Designing a minibinder against ribosomal protein L6

This site on the bacterial 50S ribosomal protein L6 poses a mixed chemical problem. Its strands and loops set hydrophobic side chains among polar amides, exposed backbone and positively charged lysines. A binder has to cover the greasy parts while replacing the hydrogen bonds that the polar parts make with water.

Target sequence: MGKISKKPISIPKDVEIEIIDEKIKVKGLLGALDYVCPKFIKIKKDDGHLRVEIEDQNNLEEKAMQGTATRLIENMLEGVTRGFEKRLQLVGIGFNAFVPQEGSLILNIGFSHPVKFKIPSGIKAGVEKGATITIKGIDKQLVGETAARIRQLRKPDVYKGKGIKYEDEEIRKKAMKKVVAPTA

Starting binder, a helical protein of 71 residues: SEEEALAAEIFQAVSKDYRRENGKPPTADEMSALLNAAYREAGIPERNRPGYVKRFVSMHEAYLEMLAEQQ

All structures here are computed, and every effect on binding is an estimate that no experiment has checked. Each design changes the parent, meaning the best binder so far, and is compared with it.

1. Problem: For the F11R, R55E design, indicate the direction of any predicted shift in binding. Solution: Sharply downward. In the parent, binder F11 lies against target F98, while R55 rests on target G94 and hydrogen-bonds to N96. The design has no reliable pose. A charge replacing an aromatic contact could be responsible, as could a shorter, acidic side chain at 55. The parent stays.

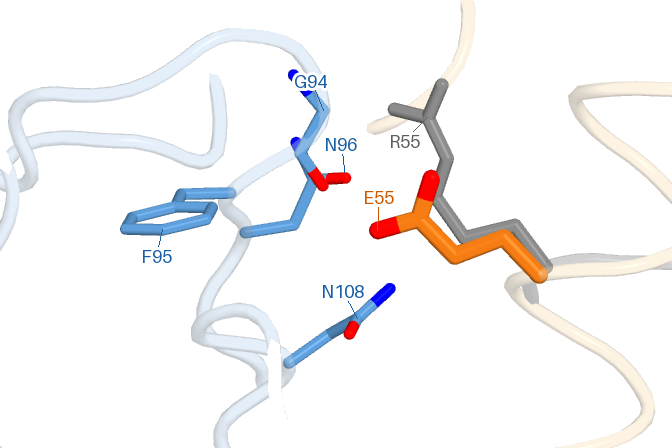
R55E on the parent's pose near target G94, N96 and N108, with the old side chain gray, the new one orange and target residues blue. Throughout, dashed lines are the polar contacts of just the one model drawn; the description keeps to bonds found in a majority of the models.

2. Problem: In what direction, if any, would A62K with L67I move predicted binding? Solution: Far downward. Binder A62 fits against target I106, P114 and K116, whereas L67 only grazes target Q101. No dependable pose emerges. Lysine may crowd the alanine's space and repel target K116, although L67I could contribute too. Neither change is kept.

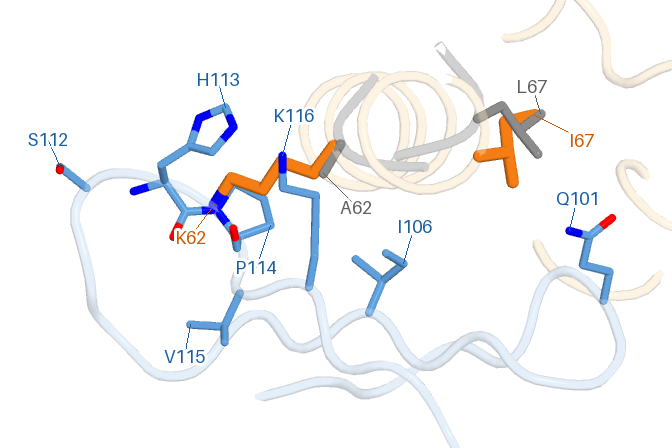
A62K and L67I on the parent's pose, with target Q101, I106, P114 and K116.

3. Problem: Would ordering Q12M, Y63G, E65S give me a better predicted binder? Solution: No, a much worse one. Binder Q12 contacts target F98, Y63 covers target P100, Q101 and I106 while hydrogen-bonding to Q101, and E65 forms a salt bridge with target K116. The design's placement is uncertain. Losing both a ring and a charge pair is a plausible cause, and the parent stands.

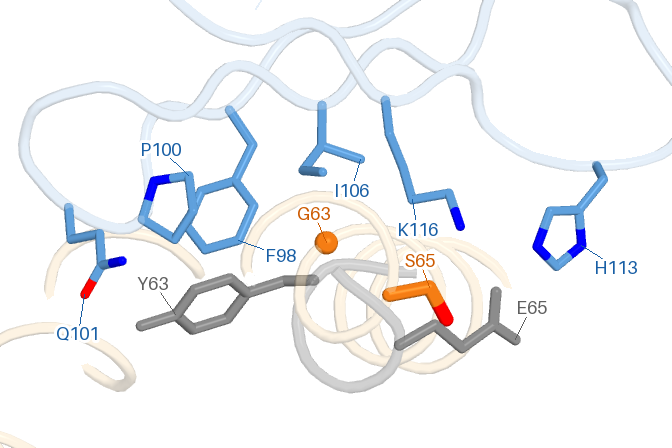
Y63G and E65S on the parent's pose, with target P100, Q101, I106 and K116.

4. Problem: For Q12Y with Q70M, which way does computed binding go? Solution: Steeply downward. Binder Q12 sits against target F98, and Q70 just brushes target Q101 and K118. The design finds no convincing pose. Tyrosine may fit poorly where the flexible glutamine lies, but its effect cannot be separated from that of Q70M. Both are dropped.

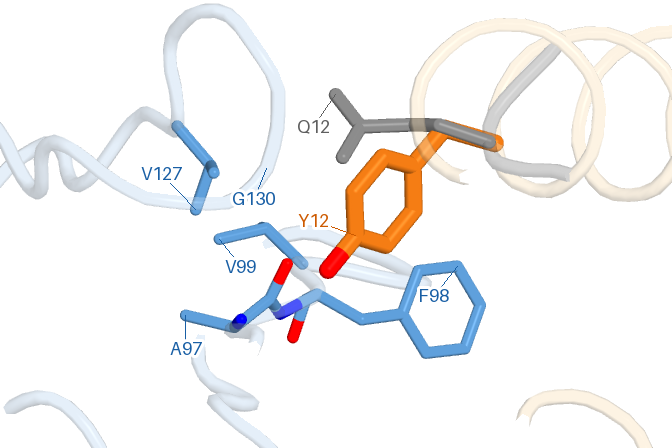
Q12Y on the parent's pose, near target A97, F98 and V99.

5. Problem: In what direction would E9L with S58M move modelled binding? Solution: A long way down. Binder E9 lies along target K129 and hydrogen-bonds to its backbone, while S58 hardly reaches target P114. The design cannot be placed with confidence. Leucine's side chain offers no hydrogen bond, and methionine adds bulk, so either might explain the loss. The parent remains.

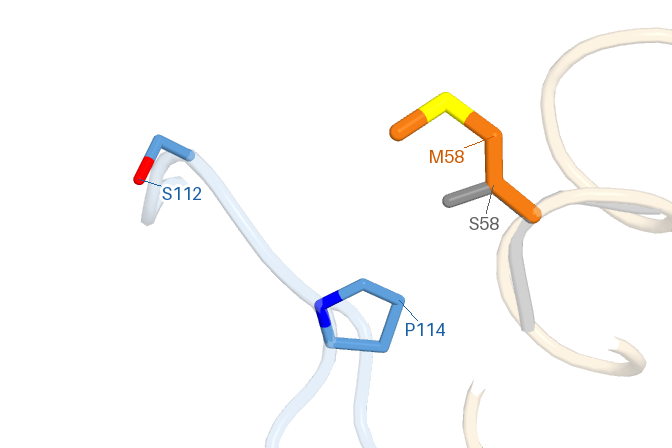
S58M on the parent's pose, beside target S112 and P114.

6. Problem: Should I expect a better binder from S15E with L67V? Solution: No, a far worse one is predicted. Binder S15 touches target F98, and L67 skims target Q101. No trustworthy pose results. A carboxylate beside an aromatic ring may be costly to strip of water, and β-branched valine tends to weaken helices. Neither change carries forward.

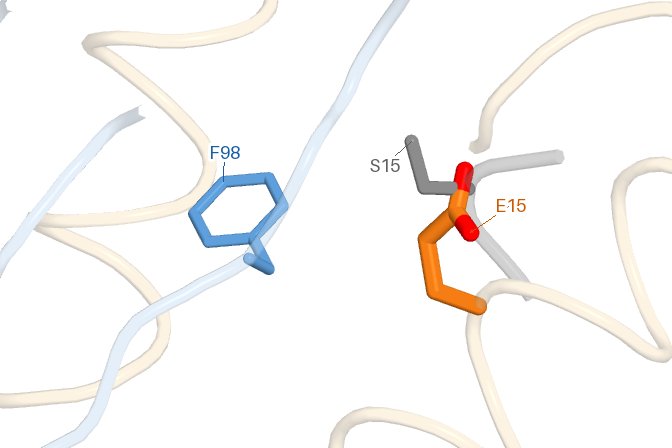
S15E beside target F98.

7. Problem: For Q12V, M59A, Y63Q, indicate the expected effect on binding. Solution: It deteriorates greatly. Binder M59 reaches across target N96, A97, I106, L107, N108 and P114, with Y63 covering the neighboring patch and Q12 on target F98. The design lacks a credible pose. Shrinking the methionine and removing the ring probably hollow out the interface, though no single change is isolated. The parent is retained.

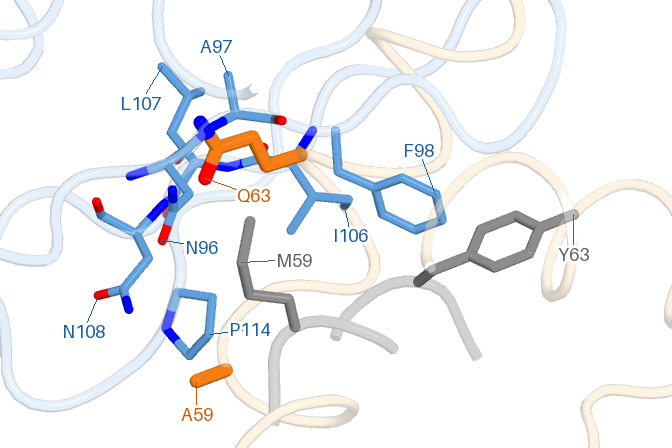
M59A and Y63Q on the parent's pose, with target N96, F98, I106 and P114.

8. Problem: Which way, if any, would F56Y with A62Y move predicted binding? Solution: Strongly downward. Binder F56 leans on target N96, and A62 nestles by target I106, P114 and K116. The pose becomes unreliable. Together with design 2, this suggests limited room at 62, though the added hydroxyl at 56 may also matter. Both changes are discarded.

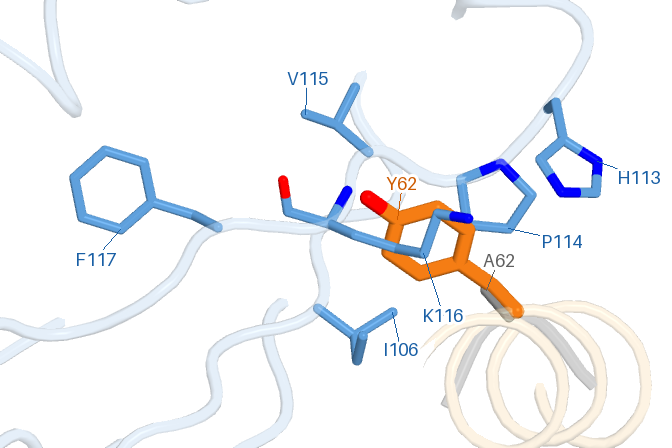
A62Y on the parent's pose, among target I106, P114 and K116.

9. Problem: Would ordering A5G, L6E, S15H give me a better predicted binder? Solution: Yes, a better one. Binder H15 keeps serine's contact with target F98, extends to P100 and hydrogen-bonds to the P100 backbone. G5 loosens alanine's contact with target K129, and position 6 has no lasting target contact before or after. Histidine, a ring that can also donate a hydrogen bond, is the likeliest contributor, though it is not tested alone. This design becomes the parent.

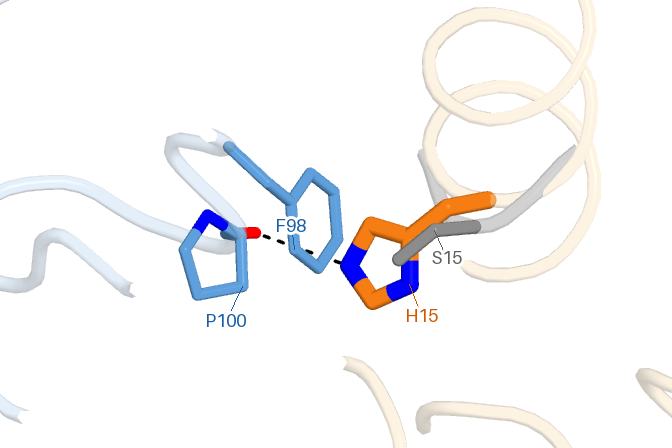
S15H with target F98 and P100.

10. Problem: For A8I, R19H, E65R, indicate the direction of modelled binding. Solution: Sharply downward. Binder A8 grazes target N96, K129 and G130, R19 hydrogen-bonds to target Q101 and the P100 backbone, and E65 pairs with target K116. The design has no secure placement. Crowding at 8, shorter reach at 19 and charge repulsion at 65 are all possible causes. Design 9 remains the parent.

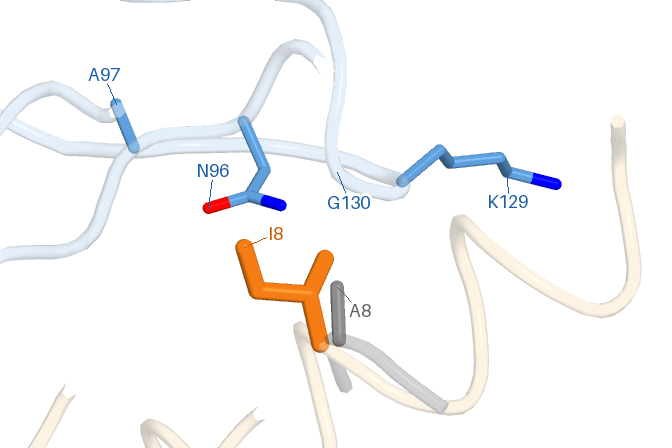
A8I near target N96, K129 and G130.

11. Problem: Where would E9Q, F11M, Y63M take computed binding? Solution: Far downward. In the parent, binder E9 hydrogen-bonds to the backbone of target K129, F11 meets target F98, and Y63 both covers and hydrogen-bonds to target Q101. No dependable pose is found. The design gives up a charge, two rings and a hydroxyl at once, so the cause is unresolved. None of it is kept.

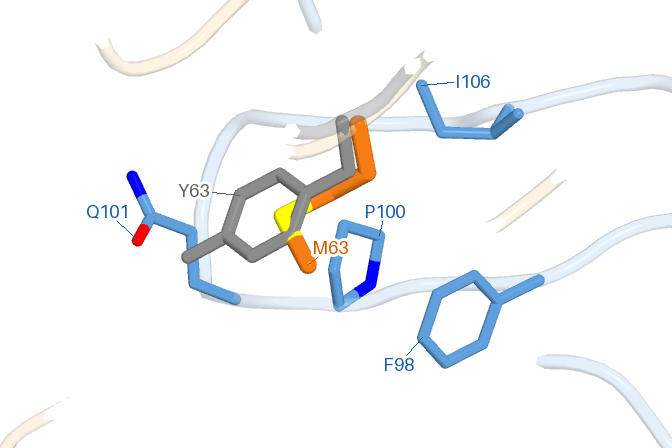
Y63M on the parent's pose, with target P100, Q101 and I106.

12. Problem: Would G5W with M66W give me a better binder in the predictions? Solution: No, a much worse one. Binder G5 scarcely meets target K129, while M66 lies across target S104, K116 and K118. The design's position is left uncertain. Tryptophan's rigid bulk may not fit where a glycine or a pliable methionine does. The parent is unchanged.

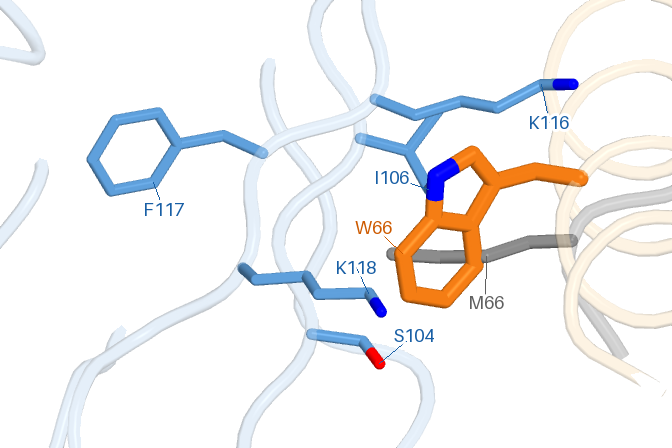
M66W on the parent's pose, near target S104, K116 and K118.

13. Problem: For E4V, F56L, M59L, which way does predicted binding shift? Solution: Steeply downward. The binder adopts a different pose. Its E4 hydrogen bond to the target G94 backbone disappears, as do the contacts of F56 and M59 around target N96. Instead, V4 and L56 touch target L60, and L59 touches target E61 and M65. Hydrophobicity alone apparently does not hold the original site, and these changes are dropped.

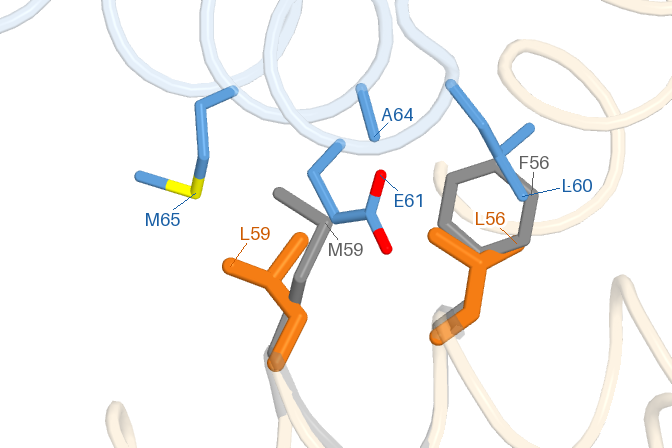
M59L and F56L with the parent laid onto the design's pose, near target L60, E61 and M65.

14. Problem: In what direction would G5A, H15F, Y63F move expected binding? Solution: A long way down. Binder position 5 still only brushes target K129. F15 keeps the contacts with target F98 and P100, and F63 those with target P100, Q101 and I106. What disappears is hydrogen bonding, from H15 to the target P100 backbone and from Y63 to target Q101. These polar links probably matter, though their separate shares are unknown. The parent stays.

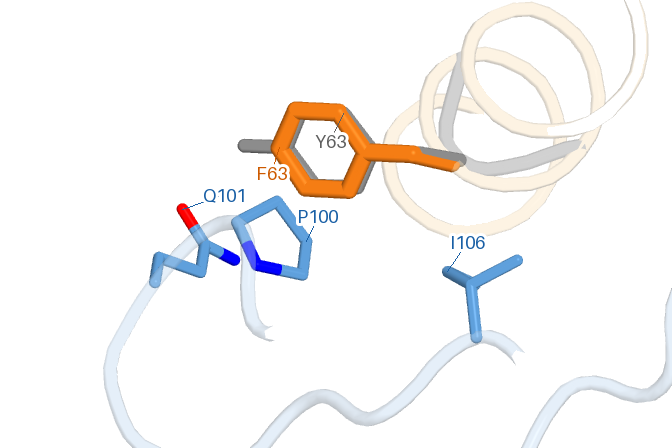
Y63F with target P100, Q101 and I106.

15. Problem: Would ordering Y39F with Q70E give me a better predicted binder? Solution: Yes, a better one. Binder position 39, in the second helix, makes no steady target contact with either ring, and E70 just reaches target K118, as glutamine does. The contacts do not explain the gain, although a negative charge near that lysine may help. This design is the new parent.

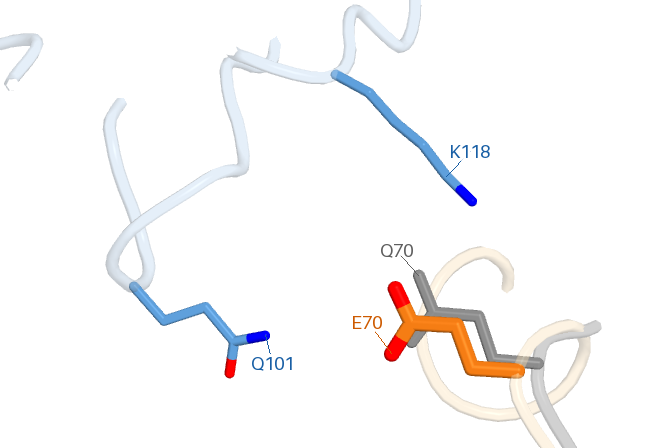
Q70E near target Q101 and K118.

16. Problem: For F11L, R20K, L34A, indicate the direction of any predicted shift in binding. Solution: Upward, so binding is expected to improve. Binder L11 takes over phenylalanine's contact with target F98, while positions 20 and 34 stay without steady target contacts. Elsewhere, binder Q12 gains a hydrogen bond to the target V99 backbone, H15 again shows its bond to the target P100 backbone, and R19 settles against target Q101. The bond from binder E4 to target G94 is lost. The first helix may seat slightly differently, but no one change can claim the credit. All three are kept.

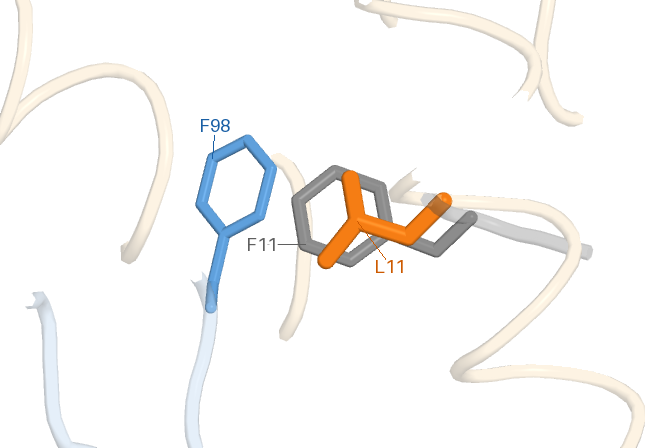
F11L beside target F98.

Design 16 is the best overall, and its predicted binding is far better than that of the starting binder. It carries A5G, L6E, F11L, S15H, R20K, L34A, Y39F and Q70E. Its interface is modelled with confidence and includes a salt bridge from binder E70 to target K118.

Final sequence: SEEEGEAAEILQAVHKDYRKENGKPPTADEMSAALNAAFREAGIPERNRPGYVKRFVSMHEAYLEMLAEEQ

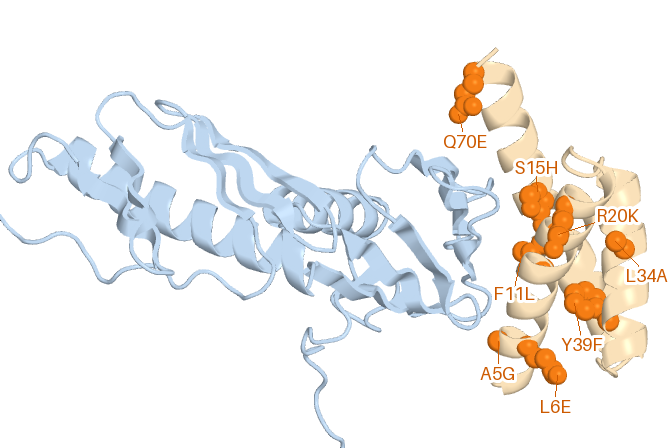
The whole final complex, with the target pale blue, the binder pale orange and side chains that differ from the start as orange spheres.

What does this target want from a binder? Since changes always come in groups, each preference is an inference. On the binder's first helix, the predictions favor leucine at 11, glutamine at 12 and histidine at 15 around target F98, with the last two hydrogen-bonding to the target backbone at V99 and P100. Binder E9 and R19 add polar links to target K129 and Q101.

On the third helix, they favor R55 and F56 at target N96, a flexible M59 spanning the strands, a small A62, and Y63 with both its ring and its hydroxyl. Binder M66 lies across target K116 and K118, while glutamates at 65, 69 and 70 pair with those lysines.

The predictions disfavor bulk at binder positions 62 and 66, positive charge facing the target's lysines, and shrinking M59 or Y63. They also argue against trading hydrogen-bonding side chains for purely hydrophobic ones, even when the packing appears to survive.